Substitutions in an antibody Fv against a Clostridium DUF3599 family protein

The target is a DUF3599 family protein from Clostridium, possibly a single domain of it: MKHNDKLVITRTSTVKDPATHIVKPVTETFPSTGFYSCRLGRANGSLVQMSPQGTFIQQLKLYVPDVNANVKAGDIATINGTTRYIVSNPYKPNNHHIEADVTYKEEV

The starting Fv, numbered sequentially along each chain, is: VH: EVQLVESGGGLVQPGGSLRLSCAASGFTFSDYNMNWVRQAPGKGLEWVGFIRDKDQGGTTEYSTSVKGRFTISRDNSKNTLYLQMNSLRAEDTAVYYCARQDYSGYLDFWGQGTLVTVSS VL: DIQMTQSPSSLSASVGDRVTITCRASSSIGFVHWYQQKPGKAPKLLIYDTNNLESGVPSRFSGSGSGTDYTLTISSLQPEDFATYYCQQFGRLLLTFGQGTKLEIK

Predicted structure:
């Protein structure tokens, strides 16, 4: 199976400025340089759903061959430099690779 | 060193056509999405469109202001990005930049730009 | 279409001032990037992913925000900071710039 997509993980956390005591966001990117190879696919026929409020929701399955890739729930997955998804339910089937659910939302 | 050099700008009449080129060096050109961004004199930046990298099939997207009139293409063997502009209008007068898109989606390297003037 | 609205459109300030420029986006999922452009020059990436400084950018620059509201802050203006600043976001398939904020010396 080809893994031609390019994944960058962005993770936001907070730190407290010791001088001002102001809490501010800090963003980390994984990998620190380049990208992880990946593939997006449909999860067992799951498809796009429109909410009654006109919100476009797309849920896909993310496959990452590198089992050591730094992917956690709540991360933002940027695919091919354009499309961003929220990561959920990352797991490592037989410790071979990473699978995760990814969700895109847009107000339409 | 990443370098992007635009060429092909000039004076053209309304309704005319022009083709811009962007020569790339210092990186693996075929691995990157490439963008065209324009700036009318004294005005802000306007995204024109992009072309996806080789692994994504080199497909294109355009802003609504140019869709149907402009065509972006790339020649990965020559490390060159192109912009074919047809049915030119006065409002297309701008400096045209090519820019490389990082895997996180920001435009990390820009050319110097080439001026297109659409005037009678 | 994604719409990006910057405020203010132009701003006069003195060396040493603290300046804040805002950017409002129509999409709540994403990050913004900030570019600096000096007259006659191509834009230059300043901040990526909302709050990360590009290599070589002075620490007086900072970015923050989430959802639809983002800011660029210059804590103590220097003479070389007078320029036009643009925010940028992309949606599903489209890349959009704010209209720009021109920062001028008072």

All structures and outcomes here are computed by a structural model, so they are plausible predictions that no measurement has verified.

Problem: In the starting design, the baseline until a mutant outranks it, light Arg92 in CDR-L3 lies against target Phe56 and Tyr104. What does Arg92Asn do?

Solution: The mutant ranks far worse, and the model cannot place it reliably on the target. Asparagine is probably too short to reach the two aromatic rings as arginine does.

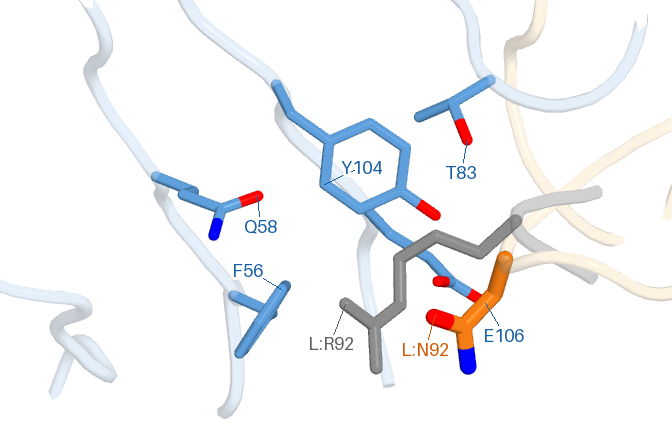
Light Arg92Asn near target Phe56 and Tyr104, with the old side chain gray, the new one orange and target residues blue. Throughout, dashed lines are the polar contacts of just the one model drawn; only those that persist from model to model count as bonds in the text.

Problem: Heavy Gln56 in CDR-H2 hydrogen-bonds to the backbone of target Asn4 and to target Asn80, which it also rests against. How does Gln56Asn fare?

Solution: It ranks far worse, with its binding position uncertain. The amide survives, but a side chain one carbon shorter may be unable to bridge the two target loops.

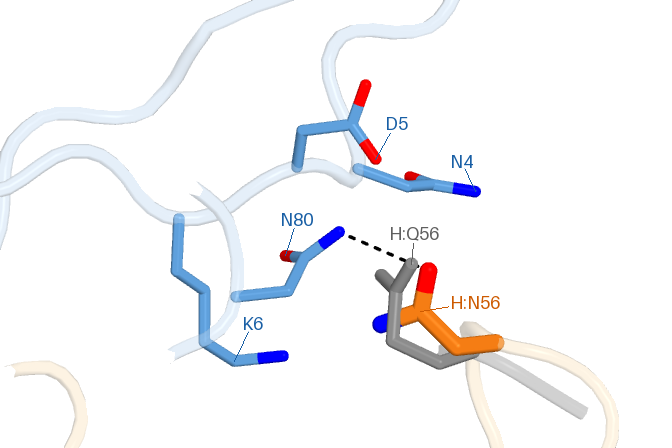
Heavy Gln56Asn with target Asn4, Asp5, Lys6 and Asn80.

Problem: Light Phe90 in CDR-L3 covers target Thr82 and Arg84. What follows from Phe90Glu?

Solution: This mutant ranks worse and has no dependable placement. Glutamate could in principle pair with arginine, but this stretch of strand seems to prefer a broad nonpolar face.

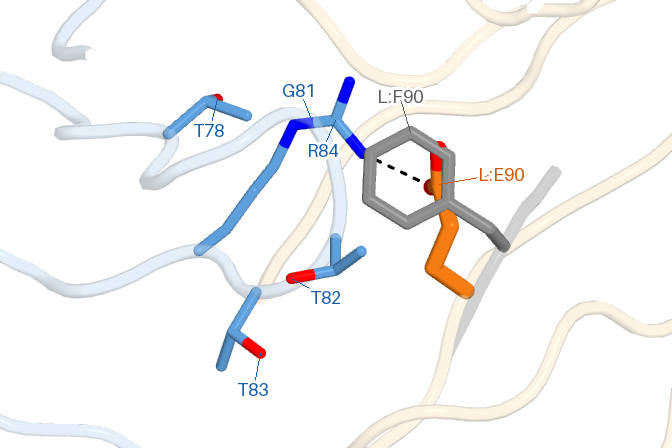
Light Phe90Glu beside target Gly81, Thr82 and Arg84.

Problem: Heavy Tyr106 in CDR-H3 makes no lasting contact with the target. What is the effect of Tyr106Ala?

Solution: The result ranks far worse, and the complex is poorly defined. Target contacts do not explain this; the ring may support the loop or the pairing of the heavy and light chains.

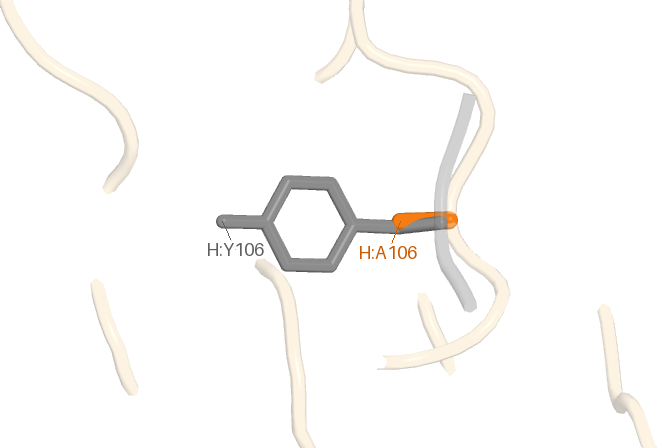
Heavy Tyr106Ala overlaid on the baseline pose, with no target residue close enough to draw.

Problem: Light Gly91 in CDR-L3 only grazes target Thr82. Where does Gly91Pro rank?

Solution: It ranks about level with the baseline and is not kept. Proline makes no persistent target contact, so the loop apparently tolerates a stiffer backbone without profiting from it.

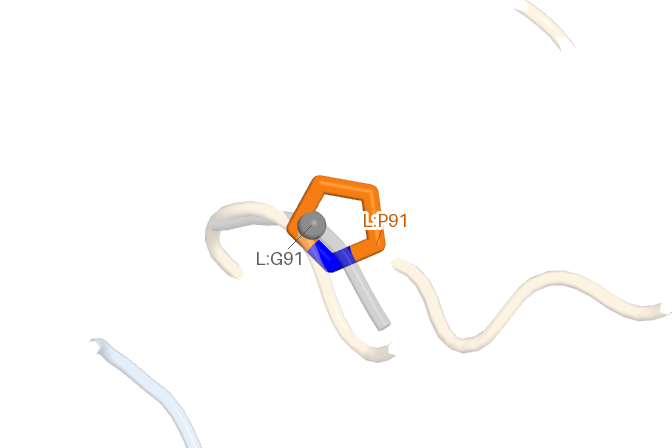
Light Gly91Pro, with no target residue near enough to show.

Problem: Heavy Tyr103 in CDR-H3 sits against target Lys6, Gly34 and Phe35, and its backbone hydrogen-bonds to that of target Gly81. What happens with Tyr103Arg?

Solution: The mutant ranks far worse, and no clear binding arrangement emerges. Losing the ring and putting a positive charge beside Lys6 are both plausible causes.

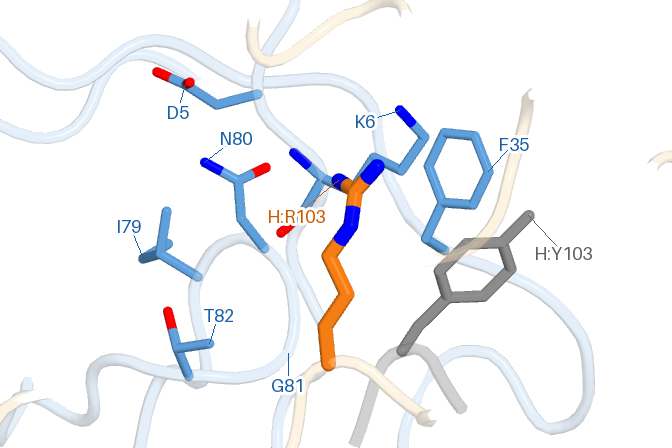
Heavy Tyr103Arg overlaid on the baseline pose, near target Lys6, Phe35 and Gly81.

Problem: Heavy Asp55 in CDR-H2 forms a salt bridge with target Lys6. How does Asp55Pro compare?

Solution: It ranks far worse, leaving the antibody's position unresolved. Proline cannot pair with lysine, and it may also distort the loop that carries heavy Asp53, the lysine's other charged partner.

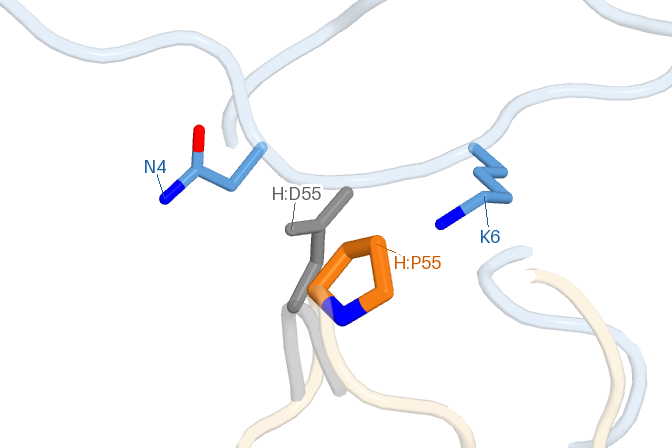
Heavy Asp55Pro overlaid on the baseline pose, beside target Asn4 and Lys6.

Problem: The baseline still has heavy Tyr103 against target Lys6, Gly34 and Phe35. What does Tyr103Leu do?

Solution: Leucine ranks far worse and yields no trustworthy model of the complex. Hydrophobicity alone appears insufficient, perhaps because a branched side chain cannot cover the surface that a flat ring does.

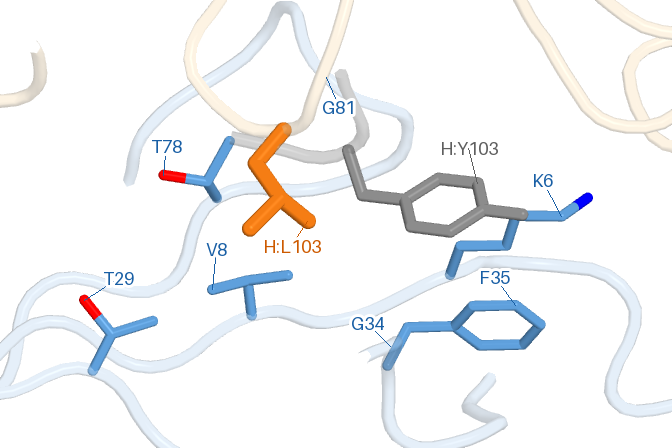
Heavy Tyr103Leu overlaid on the baseline pose, among target Lys6, Val8, Gly34 and Phe35.

Problem: At the same site beside target Lys6, Gly34 and Phe35, how does heavy Tyr103Phe fare?

Solution: This mutant ranks better and becomes the baseline. Phenylalanine keeps those contacts and the backbone hydrogen bond to Gly81, so the contacts alone do not explain the gain. Possibly the tyrosine hydroxyl is shielded from water without finding a partner.

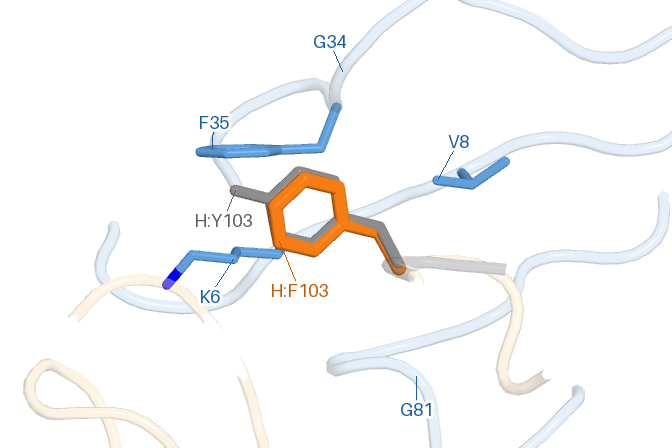
Heavy Tyr103Phe with target Lys6, Val8, Gly34, Phe35 and Gly81.

Problem: Heavy Ser104 in CDR-H3 hydrogen-bonds through its backbone to target Arg84. What comes of Ser104His?

Solution: It ranks better, so the baseline now carries both Phe103 and His104. Histidine retains the backbone bond and reaches target Val8 and Thr29, probably filling space that serine leaves open. Elsewhere, heavy Asp31 meets target Lys6, and light Phe90 regains its contact with Arg84.

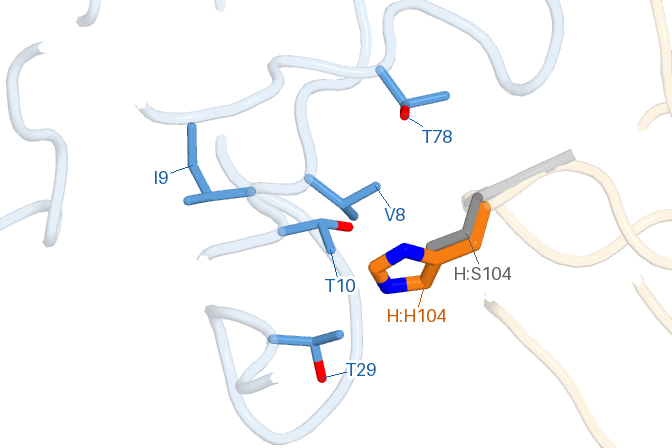
Heavy Ser104His near target Val8, Thr10 and Thr29.

Problem: Heavy Phe103 now touches target Lys6, Val8, Gly34 and Phe35 and keeps its backbone bond to Gly81. What does Phe103His do?

Solution: Histidine here ranks far worse. Of those contacts only Lys6 and Phe35 remain, and light Ile29 also parts from target Ile86. A smaller, more polar ring seems to fit this largely nonpolar patch poorly.

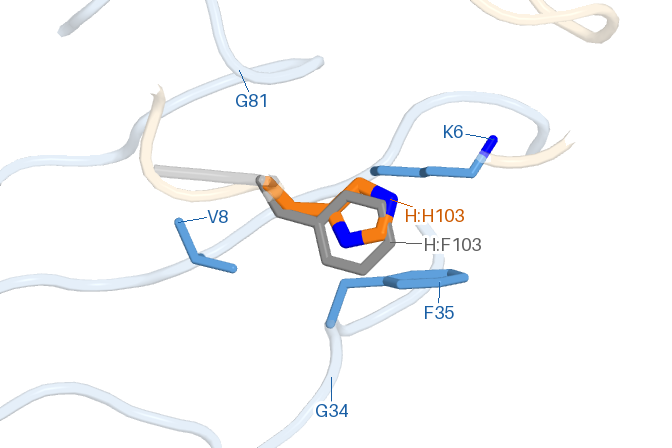
Heavy Phe103His among target Lys6, Val8, Gly34, Phe35 and Gly81.

Problem: Heavy Gly105 in CDR-H3 just brushes target Gly81. How does Gly105His rank?

Solution: It ranks far worse, and the model is unsure where the antibody sits. There is probably too little room for a ring so near the target's backbone.

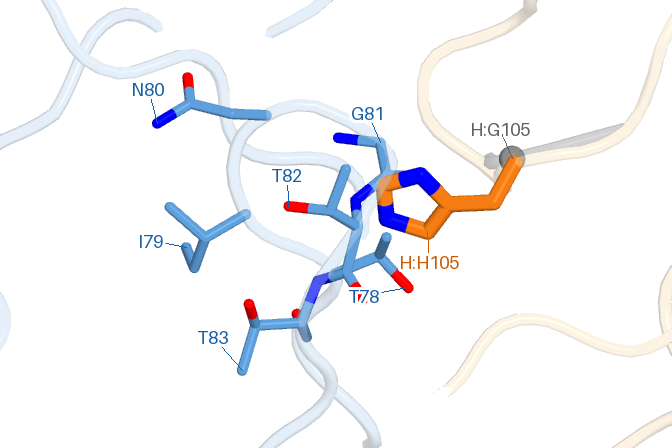
Heavy Gly105His overlaid on the baseline pose, near target Thr78, Gly81 and Thr82.

Problem: With heavy Gly105 still skimming target Gly81, what is the effect of Gly105Val?

Solution: The mutant ranks far worse. Valine presses against Gly81 and light Leu93 reaches target Thr82, but light Ile29, Phe90 and Arg92 lose touch with target Ile86, Arg84 and Tyr104, respectively. The added bulk may shift the antibody, buying local contact at the light chain's expense.

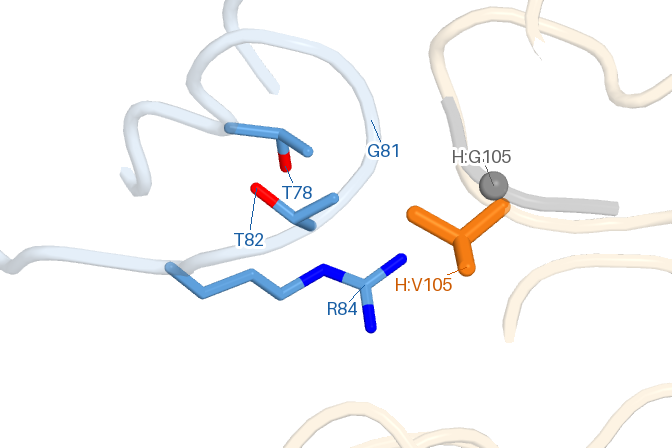
Heavy Gly105Val beside target Thr78, Gly81, Thr82 and Arg84.

Problem: Heavy Asp55 remains paired with target Lys6. What follows from Asp55Gln?

Solution: This substitution ranks worse. Glutamine hydrogen-bonds to Lys6 and to the backbone of target Asn4, and leans on Asn4 too. However, heavy Gln56 loses its own bond to Asn4, and heavy Asp31 leaves Lys6. Neutral hydrogen bonds seem an incomplete replacement for the salt bridge.

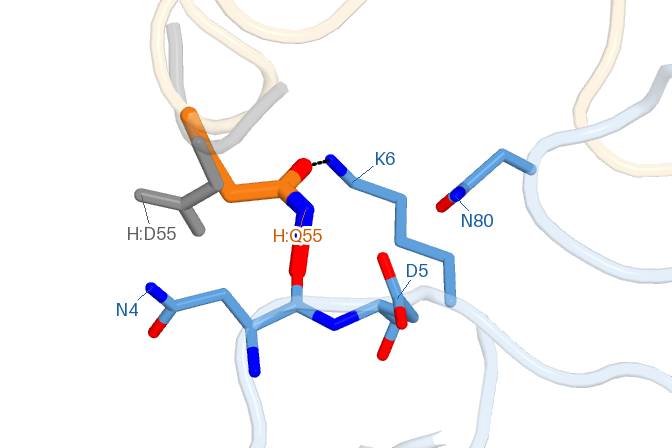
Heavy Asp55Gln with target Asn4, Asp5, Lys6 and Asn80.

Problem: Heavy Phe103 lies among target Lys6, Val8, Gly34 and Phe35. How does Phe103Gly fare?

Solution: Glycine ranks far worse, with no reliable docking. It could still offer a backbone bond to target Gly81, but removing the ring likely empties the patch and loosens the loop.

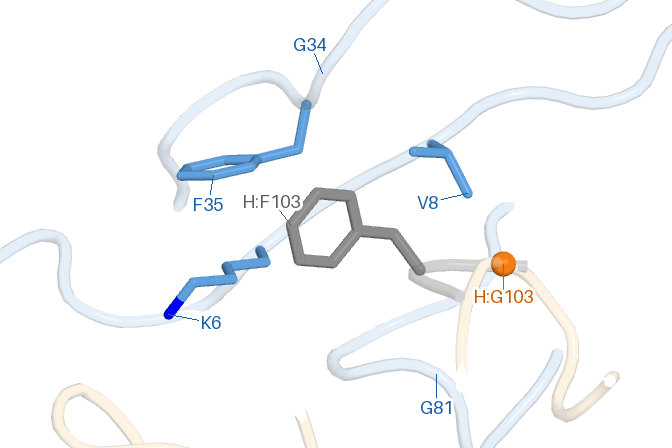
Heavy Phe103Gly overlaid on the baseline pose, near target Lys6, Val8, Gly34 and Phe35.

Problem: What happens when heavy Asp55, with its salt bridge to target Lys6, undergoes Asp55Leu?

Solution: The mutant ranks far worse and finds no settled position. Leucine resembles aspartate in shape but offers neither charge nor hydrogen bonds. Together with proline and glutamine, it suggests that the lysine favors an acidic partner and that a polar one only limits the loss.

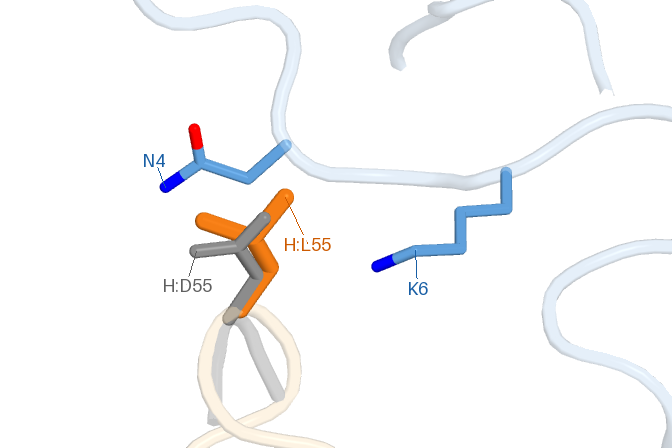
Heavy Asp55Leu overlaid on the baseline pose, next to target Asn4 and Lys6.

Problem: Heavy Asn33 in CDR-H1 hydrogen-bonds to the backbone of target Asn80. Where does Asn33Thr rank?

Solution: It ranks worse. Threonine loses that bond and makes only faint contact with target Thr82, while heavy Asp31 leaves target Lys6. Light Phe90 gains contact with target Thr83, and light Arg92 a backbone hydrogen bond to target Tyr104, but these apparently do not compensate. Threonine is probably too short to stand in for the amide.

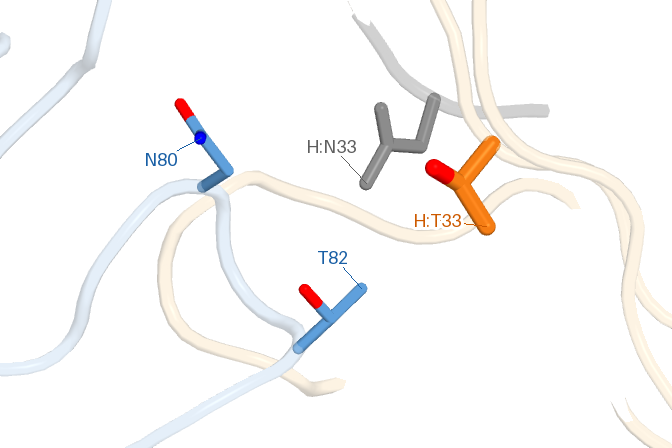
Heavy Asn33Thr near target Asn80 and Thr82.

The best design overall carries heavy Tyr103Phe and Ser104His. It ranks far better than the starting design, and its interface is predicted with confidence.

Its sequence is: VH: EVQLVESGGGLVQPGGSLRLSCAASGFTFSDYNMNWVRQAPGKGLEWVGFIRDKDQGGTTEYSTSVKGRFTISRDNSKNTLYLQMNSLRAEDTAVYYCARQDFHGYLDFWGQGTLVTVSS VL: DIQMTQSPSSLSASVGDRVTITCRASSSIGFVHWYQQKPGKAPKLLIYDTNNLESGVPSRFSGSGSGTDYTLTISSLQPEDFATYYCQQFGRLLLTFGQGTKLEIK

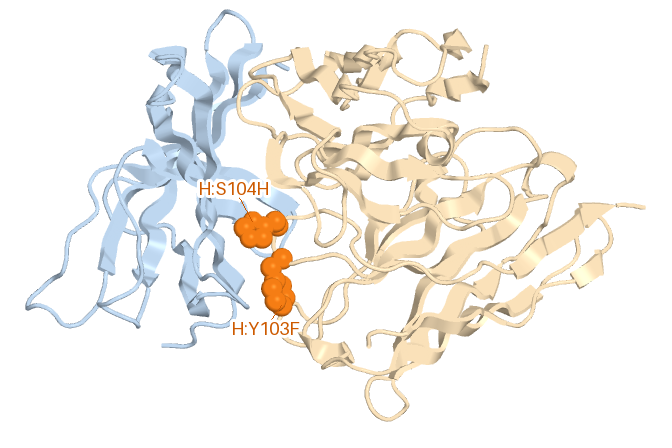
The whole final complex, with the target pale blue, the antibody pale orange and the substituted side chains as orange spheres.

For this target, the predictions favor a nonpolar six-membered ring at heavy 103, against target Lys6, Val8, Gly34 and Phe35, with phenylalanine ahead of tyrosine. They favor histidine over serine at heavy 104, where it reaches target Val8 and Thr29. The backbones of these two residues bond to target Gly81 and Arg84. Next to them, heavy 105 does best as glycine, and heavy 106 as tyrosine despite its lack of steady target contact.

The polar contacts appear to depend on both charge and reach. Target Lys6 pairs with heavy Asp53 and Asp55, while the amides of heavy Asn33 and Gln56 hold target Asn80. On the light chain, the predictions favor aromatic Phe90 over target Thr82 and Arg84, and the long Arg92 against target Phe56 and Tyr104. Light Ile29 and Phe31 add nonpolar contact with target Ile86 and Ile76, and light Asp49 forms a salt bridge with Arg84, though these three positions are untested.

The predictions disfavor shortening heavy 33, heavy 56 or light 92, removing the charge at heavy 55, putting an acid at light 90, and adding bulk at heavy 105. At heavy 103, they count against charged, aliphatic or smaller polar side chains, and against having none at all.